# Refining a nanobody against a DUF6894 family protein

Target, a DUF6894 family protein from the Sinorhizobium/Ensifer group: MRRYLFNIYAAGVVSRDEVGRKYPSDGPAVAYGQRIVDELTKDDDYRDAVIDVITASGRLVARLISSEAPLVYHVGQPTRQVSLH

Starting binder, a 122-residue nanobody: EVQLVESGGGVVQPGGSLRLSCAASGFFFRIAPMYWYRQAAGIERELIASIKLDDDTNYVDSVKGRFTISRDNSENTMYLQMNSLRAEDTGLYYCARPRSVFSSDTEDVAYWGQGTLVTVSS

Predicted complex (target, then binder):
């Protein structure tokens, strides 16, 4: 089991996770972070929220935005649009 | 700062109903796990209901089928609908939240409201 931290960047502020959660690997931790950002961004005030999933040792595992974010096409592929303050 | 304020307690006859409210502020309410506890005279507080992401709810056996936890994310308010009340439901009812909104299933509660009194008497 490894400890993961979930930092929120929303509405121009940073909320740092000081406790974290334990998962056997990166996959489950990212899945949890995705559930959180998807729920948070249902609030229009936080539509641009970003969550960083980080190991306790400081390794950035993923930077997550809403799975419902608008699609923006680049050459040959759609991408999700990210907006940060 | 985290604030939790309960309301809706009162005196009710056995078989009656009450709806408790918990007004919350100072945190990302929508993503936070939230709890109802109660405390009868002479005993420690006990967890009776929880609500987590996607309305993932759990209840202790003594209230299942009678109590319903819910929340309104637009009003930052959690509710406890209490039906078929019994004398043993008498006590102070507290809303609570764990120390981290990224809680695990076993984390400690760190934030409490002041409590609202429910009295069930004939």
């Amino acid at each position: 089991m490894r400890r993961y931290l979930f930092n929120i960047y929303a509405a121009g502020v940073v909320s740092r996770d000081e406790v974290g959660r334990k998962y056997p690997s990166d996959g489950p931790a990212v899945a949890y972070g995705q559930r959180i950002v998807d729920e948070l961004t249902k609030d229009d005030d936080y539509r641009d929220a970003v969550i960083d999933v980080i190991t306790a040792s400081g390794r950035l595992v993923a930077r997550l935005i809403s799975s419902e974010a608008p699609l923006v096409y680049h050459v040959g592929q759609p991408t999700r649009q990210v907006s940060l303050h | 700062e985290v604030q939790l304020v309960e309301s809706g307690g009162g005196v009710v006859q056995p078989g009656g109903s009450l709806r408790l409210s918990c007004a919350a502020s100072g945190f990302f309410f929508r993503i936070a796990p939230m709890y109802w506890y109660r405390q009868a005279a002479g005993i420690e507080r006990e967890l009776i209901a929880s609500i987590k992401l996607d309305d993932d709810t759990n209840y202790v056996d003594s209230v299942k089928g009678r109590f319903t936890i819910s929340r309104d994310n637009s009003e930052n308010t959690m509710y406890l609908q209490m039906n078929s009340l019994r004398a043993e439901d008498t006590g102070l009812y507290y809303c609570a939240r764990p120390r981290s909104v990224f809680s695990s299933d076993t984390e400690d509660v760190a934030y409490w409201g002041q409590g609202t009194l429910v009295t069930v008497s004939s």

The target site combines helical residues (Tyr32, Arg35, Ile36, Glu39, Leu40, Lys42), strand residues (Phe6, Ile8, Ala10, Val13, Ser15, Arg21) and loop residues (Asp17, Glu18, Val19, Asp43, Tyr46). Numbering runs sequentially along each chain, without an antibody scheme.

All structures and binding effects here are computed, and none is measured. Each trial modifies the template, meaning the best design so far, and is compared with it.

## Trial 1: R30M and I31F

Both substitutions fall in CDR1. Binder Arg30 forms a salt bridge with target Glu39 and rests against Leu40 and Lys42, while binder Ile31 contacts target Ile36, Glu39 and Leu40.

The variant is predicted to bind far worse. No reliable pose emerges, so the new contacts are unknown. Losing the charge pair or crowding the helix could each be responsible.

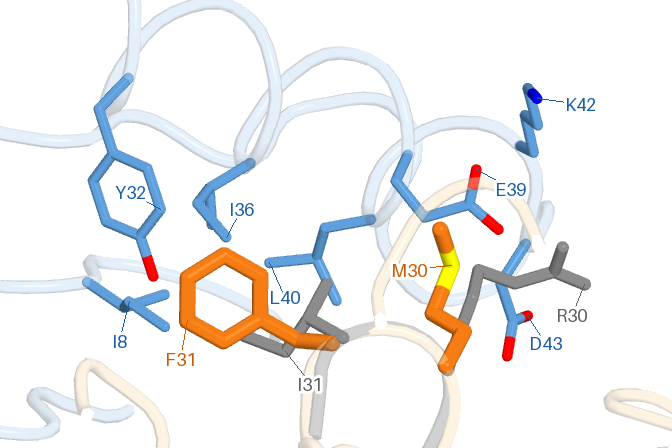
R30M and I31F overlaid on the template's pose near target Ile36, Glu39 and Leu40, with old side chains gray, new ones orange and target residues blue. Only one of the repeated predictions is pictured each time, with dashes for its possible hydrogen bonds; the text follows the consensus of the predictions, so the two can differ.

## Trial 2: R30Y

Tyrosine replaces binder Arg30, the salt-bridge partner of target Glu39.

This substitution is expected to reduce affinity sharply, and the binder cannot be placed with confidence. A neutral ring probably cannot stand in for a flexible, positive side chain beside the glutamate.

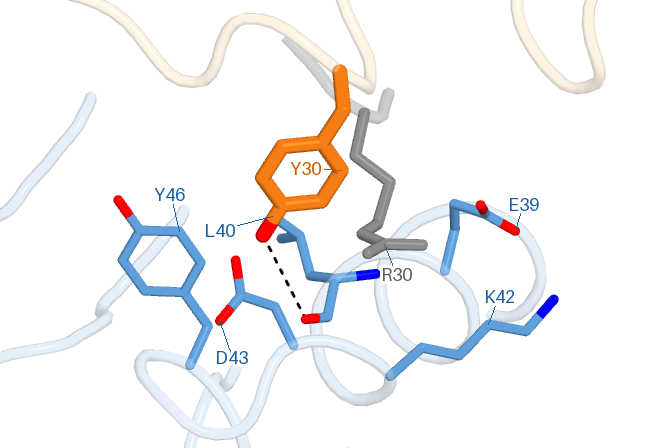
R30Y beside target Glu39, Leu40 and Lys42.

## Trial 3: L53G and F102W

Leu53 in CDR2 lies against target Arg35, Ile36 and Glu39. Phe102 in CDR3 meets target Phe6, Ile8 and Asp17.

The pair underperforms badly in silico and yields no dependable pose. Glycine may leave a gap and tryptophan may be too large, but their effects cannot be separated.

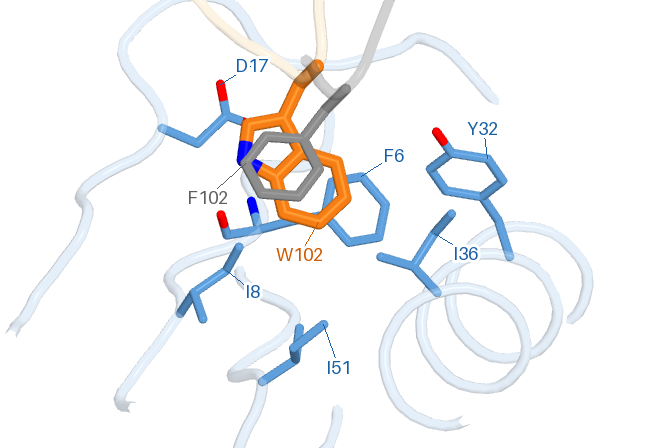
F102W among target Phe6, Ile8, Asp17 and Tyr32.

## Trial 4: F102Y

This substitution adds a hydroxyl to the binder ring that touches target Phe6, Ile8 and Asp17.

Predicted binding is about the same, and the template stays. Tyr102 keeps the packing and hydrogen-bonds to target Ser15 and the backbones of Phe6 and Ser15, while its own backbone bonds to target Arg21 and Tyr32. The new bonds may only repay the cost of stripping water from the hydroxyl.

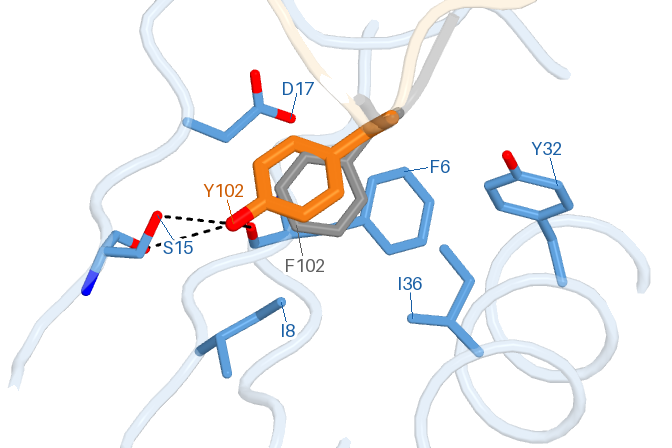
F102Y near target Phe6, Ile8, Ser15 and Asp17.

## Trial 5: R30Y and F102Y

Tyrosines replace both binder Arg30, which pairs with target Glu39, and binder Phe102, which contacts target Phe6, Ile8 and Asp17.

The combination is predicted to bind much worse, with no trustworthy pose. The single substitutions in trials 2 and 4 point to R30Y as the cause.

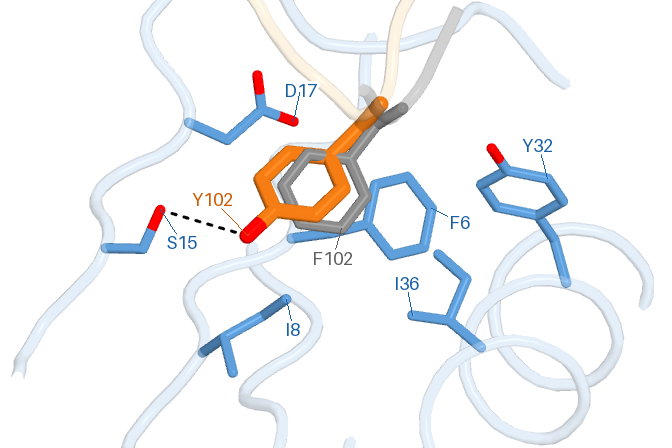
F102Y with target Phe6, Ser15, Tyr32 and Ile36.

## Trial 6: L53G, F102G and S104V

Glycines remove the side chains of binder Leu53, on the target helix, and binder Phe102, against target Phe6, Ile8 and Asp17. Valine replaces CDR3 Ser104, which only grazes target Arg21.

Together they are expected to reduce affinity greatly. The pose is uncertain, but losing two hydrophobic side chains and loosening their loops is a plausible explanation.

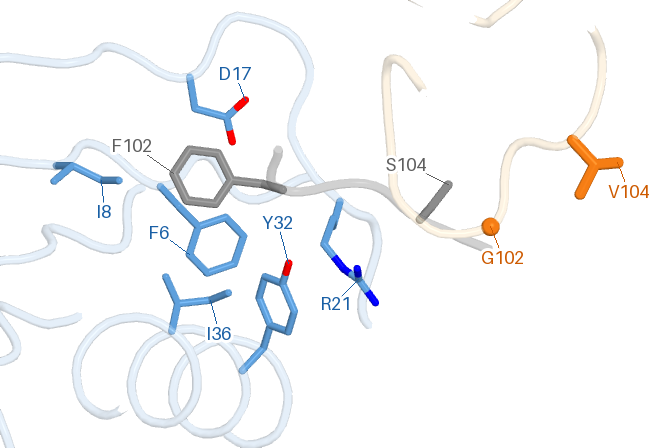
F102G and S104V overlaid on the template's pose near target Phe6, Ile8 and Arg21.

## Trial 7: D54E and S104D

Asp54 in CDR2 forms a salt bridge with target Arg35 but sits near the like charge of target Glu39. Binder Ser104 makes only glancing contact with target Arg21.

This variant is predicted to bind better and becomes the template. Binder Glu54 keeps the bridge without the close approach to Glu39. Binder Asp104 packs against target Arg21 and forms a salt bridge with it, and the backbone of binder Phe102 gains a hydrogen bond to the same arginine. Better charge matching probably helps, although neither substitution is tested alone.

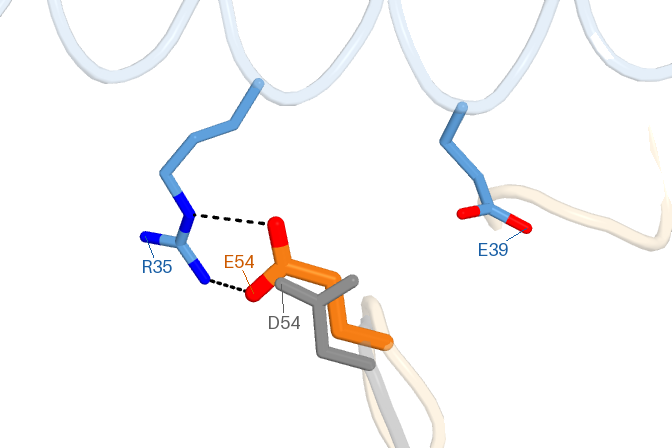
D54E beside target Arg35 and Glu39.

## Trial 8: K52L, F102T and A110D

Lys52 in CDR2 and Ala110 in CDR3 have no lasting target contact. Binder Phe102 now touches target Phe6, Ile8, Asp17, Tyr32 and Ile36, with backbone hydrogen bonds to Arg21 and Tyr32.

The variant outperforms the template in silico, and all three substitutions carry forward. Binder Thr102 contacts target Phe6 and Ile36, hydrogen-bonds to Asp17 and keeps the backbone bond to Tyr32. Its methyl and hydroxyl groups may suit this partly polar patch. Binder Leu52 and Asp110 make no steady contact but could contribute indirectly.

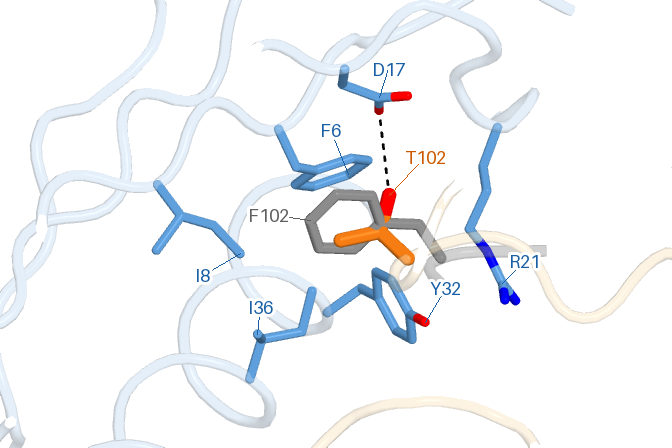
F102T among target Phe6, Asp17, Tyr32 and Ile36.

## Trial 9: L53W

Tryptophan replaces binder Leu53 against target Arg35, Ile36 and Glu39.

The result is predicted to bind far worse. Trp53 touches the same residues and binder Arg30 gains contact with target Leu40, but binder Glu54 loses its bridge to target Arg35. The bulky ring may disturb how CDR2 sits on the helix.

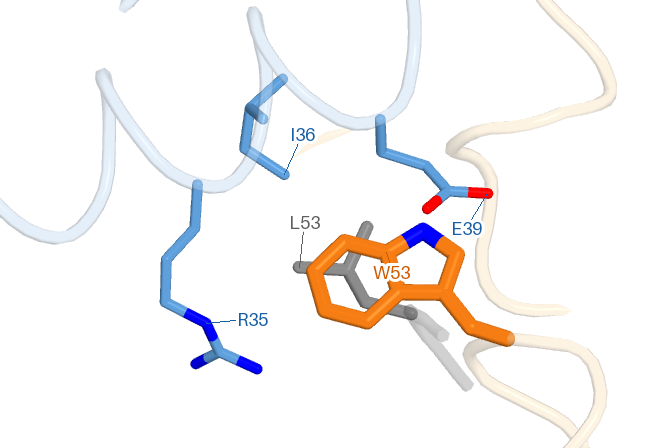
L53W near target Arg35, Ile36 and Glu39, with the template overlaid on the new pose.

## Trial 10: P33S

Serine replaces Pro33, a CDR1 residue with no persistent target contact.

The substitution is expected to enhance affinity and joins the template. Ser33 also makes no steady contact, but CDR1 Phe28 now reaches target Val13. Releasing proline's backbone constraint may let the loop settle more closely.

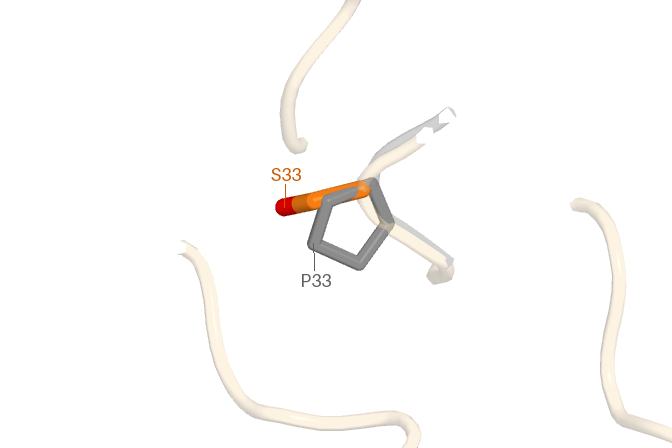
P33S, with no target residue near enough to be drawn.

## Trial 11: F28W and E54D

Binder Phe28 nestles among target Ile8, Ala10, Val13, Ser15, Leu40 and Tyr46, while binder Glu54 pairs with target Arg35.

In silico, the variant underperforms by a wide margin. Trp28 keeps the same neighbours, and binder Arg30 picks up target Leu40. Asp54 retains the bridge but again lies near target Glu39. That repulsion, a tight fit for tryptophan, or both could explain the loss.

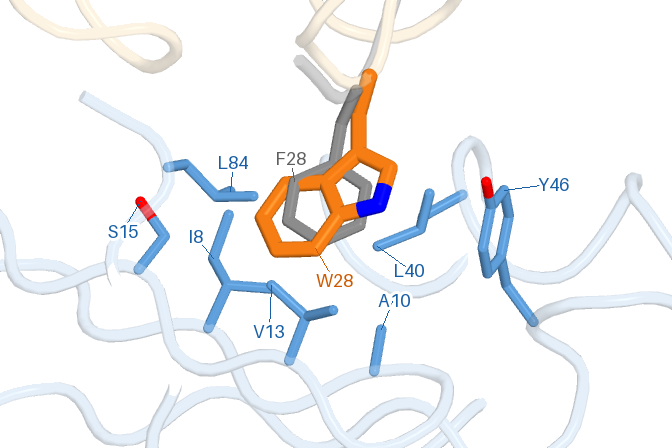
F28W among target Ile8, Ala10, Val13, Leu40 and Tyr46.

## Trial 12: T102F and D104T

Binder Thr102 touches target Phe6 and Ile36 and hydrogen-bonds to Asp17. Binder Asp104 pairs with target Arg21.

Replacing both is expected to reduce affinity substantially. Phe102 packs more widely but lacks the bond to Asp17, Thr104 only brushes Arg21, and binder Phe28 loses target Val13. Extra packing apparently does not make up for the lost polar interactions.

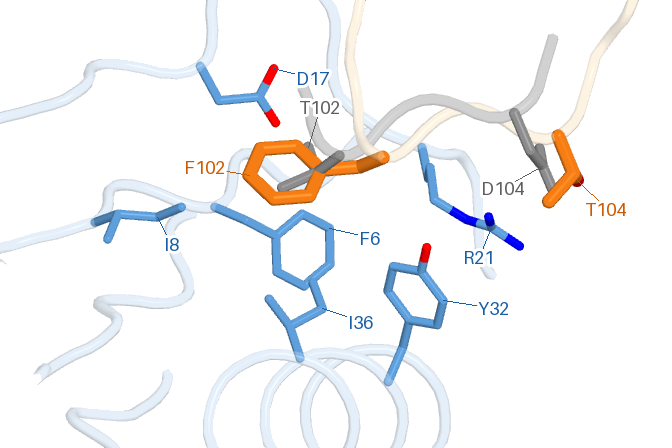
T102F and D104T near target Phe6, Asp17 and Arg21.

## Trial 13: S100D

Ser100 in CDR3 hydrogen-bonds to target Asp17 and leans on Val19.

With aspartate here, predicted binding is essentially unchanged, so the template keeps serine. Asp100 contacts target Asp17, Glu18 and Val19 and bonds to the backbones of Glu18, Val19 and Gly20. Repulsion from Asp17 may cancel those gains.

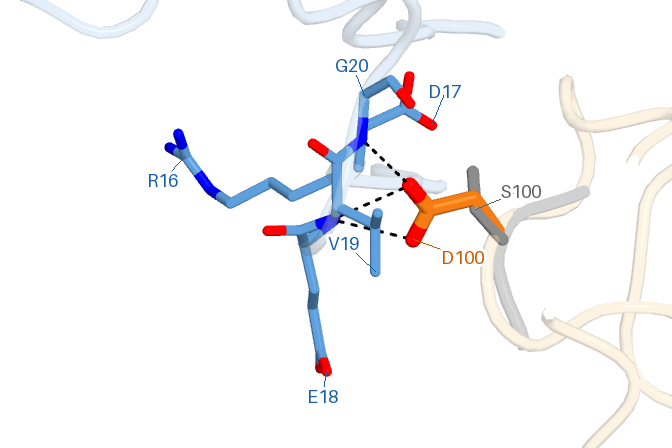
S100D beside target Asp17, Glu18, Val19 and Gly20.

## Trial 14: E54G, T102F and D104T

Binder Glu54, Thr102 and Asp104 make polar contacts with target Arg35, Asp17 and Arg21, respectively.

The variant is predicted to bind much worse. Gly54 has no stable contact, Phe102 packs against target Asp17 without a hydrogen bond, and Thr104 offers target Arg21 a hydrogen bond in place of a salt bridge. Binder Ser100 also loses its bond to Asp17, and binder Phe28 its contact with target Val13. The weakened polar network is a likely cause.

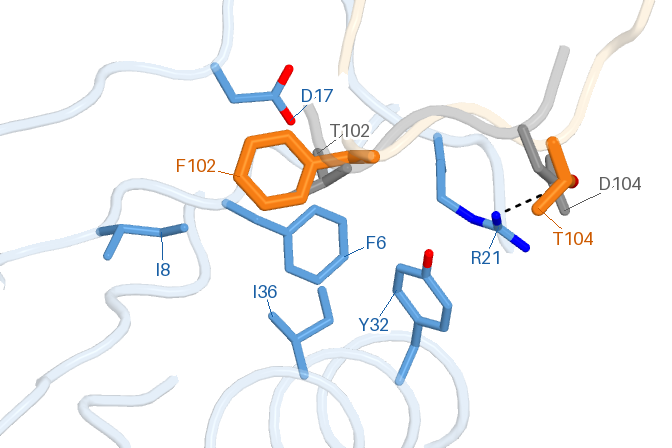
T102F and D104T with target Asp17, Arg21, Tyr32 and Ile36.

## Trial 15: L53Y

In the current template, binder Leu53 contacts target Tyr32, Arg35, Ile36 and Glu39.

Tyrosine here underperforms heavily in silico. It hydrogen-bonds to Arg35 and packs against the others, while binder Thr102 loses contact with target Ile36. The larger side chain may shift the binder enough to loosen CDR3.

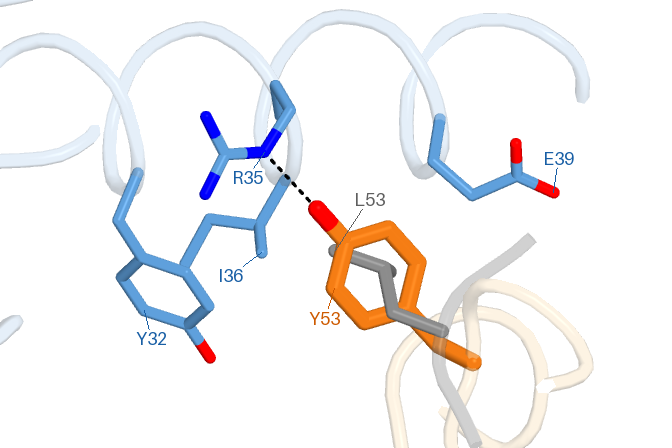
L53Y against target Tyr32, Arg35, Ile36 and Glu39.

## Trial 16: L53W

Tryptophan again replaces binder Leu53, this time in the Ser33 template, where the leucine touches target Tyr32, Arg35, Ile36 and Glu39.

It is again predicted to bind far worse. Trp53 keeps those neighbours and adds a hydrogen bond to Tyr32, but binder Phe28 loses target Val13 and binder Thr102 loses target Phe6. Each aromatic substitution here seems to fit locally at the expense of contacts elsewhere.

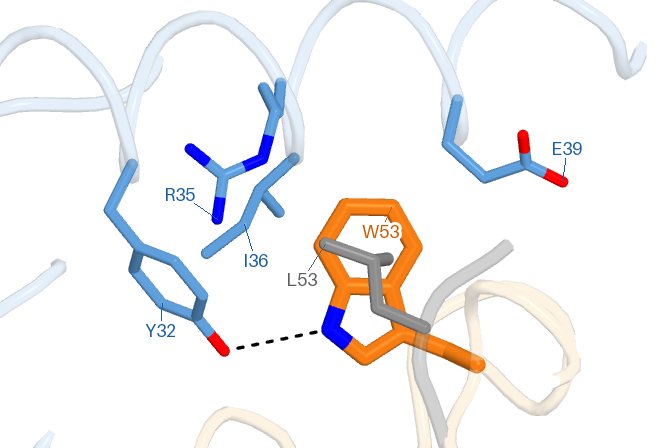
L53W against target Tyr32, Arg35, Ile36 and Glu39.

## Trial 17: I31M

Methionine replaces binder Ile31, which sits against target Ile36, Glu39 and Leu40.

The change is expected to reduce affinity steeply, and no convincing pose is found. Both residues are hydrophobic, so isoleucine's compact, branched shape probably matters.

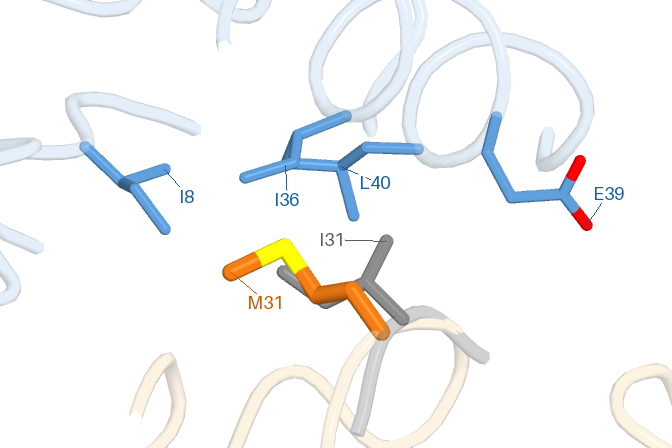
I31M near target Ile8, Ile36, Glu39 and Leu40.

## Trial 18: E54Y, S100K and T102M

Binder Glu54 pairs with target Arg35, while binder Ser100 and Thr102 both hydrogen-bond to target Asp17.

This set underperforms severely in silico, leaving the binding mode unresolved. Disrupting polar contacts in CDR2 and CDR3 together may be the reason, though no one substitution can be blamed.

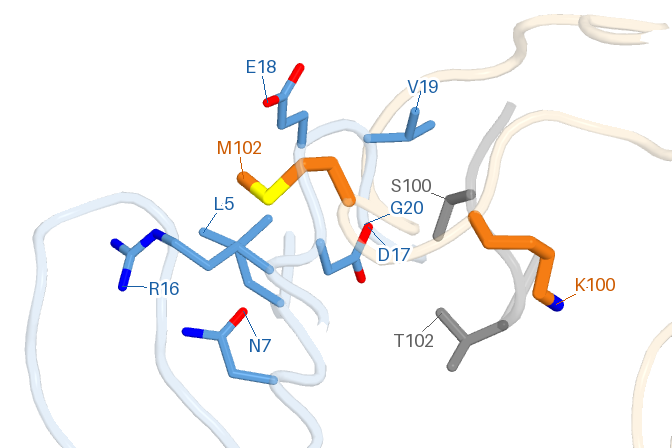
T102M and S100K overlaid on the template's pose near target Asp17, Glu18 and Val19.

## Trial 19: T102M

Only binder Thr102 changes, where it touches target Phe6 and Ile36 and hydrogen-bonds to Asp17.

The variant is predicted to bind worse. Met102 adds packing against target Ile8 and Asp17, but the hydrogen bond to Asp17 and the backbone bond to target Arg21 disappear. Binder Phe28 also loses target Val13. A small hydroxyl-bearing residue seems to suit this spot better than a long nonpolar one.

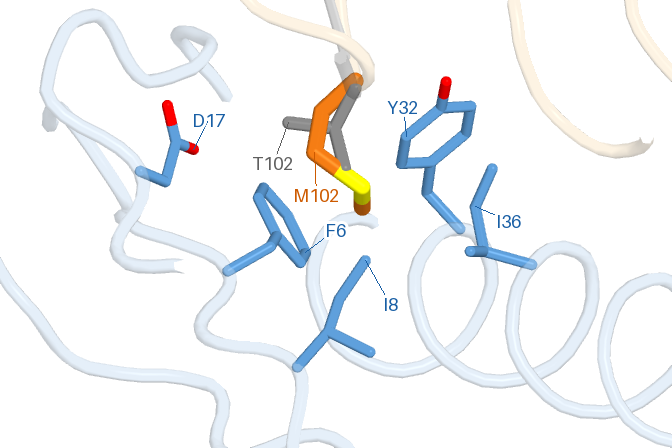
T102M among target Phe6, Ile8, Asp17 and Ile36.

## The resulting design

The best design is the template from trial 10, carrying P33S, K52L, D54E, F102T, S104D and A110D. It is predicted to bind far better than the starting nanobody, and its interface is modelled with confidence.

Final sequence: EVQLVESGGGVVQPGGSLRLSCAASGFFFRIASMYWYRQAAGIERELIASILLEDDTNYVDSVKGRFTISRDNSENTMYLQMNSLRAEDTGLYYCARPRSVTSDDTEDVDYWGQGTLVTVSS

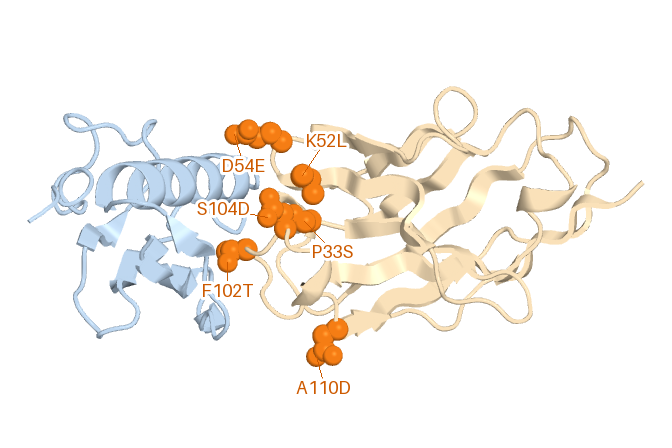
The whole final complex, with the target pale blue, the binder pale orange and side chains that differ from the start as orange spheres.

## What this target wants from a binder

The predictions favor closely fitted hydrophobic side chains: binder Phe28 in the patch around target Ile8, Leu40 and Tyr46, and binder Ile31 and Leu53 on the helix around target Ile36. Nearby they favor complementary charges, with binder Arg30, Glu54 and Asp104 facing target Glu39, Arg35 and Arg21, respectively. Support for the two acidic residues comes only from combined substitutions.

In CDR3, the favored design meets target Asp17 with the small hydroxyl side chains of Ser100 and Thr102, although aspartate is tolerated at binder position 100. Serine is preferred to proline at binder position 33, probably through loop shape.

The predictions argue against aromatic residues at binder position 53, tyrosine at 30, methionine at 31 or 102, and combinations that remove the salt bridges. A new local contact is a poor guide by itself, so check what each substitution does to the rest of the modelled interface.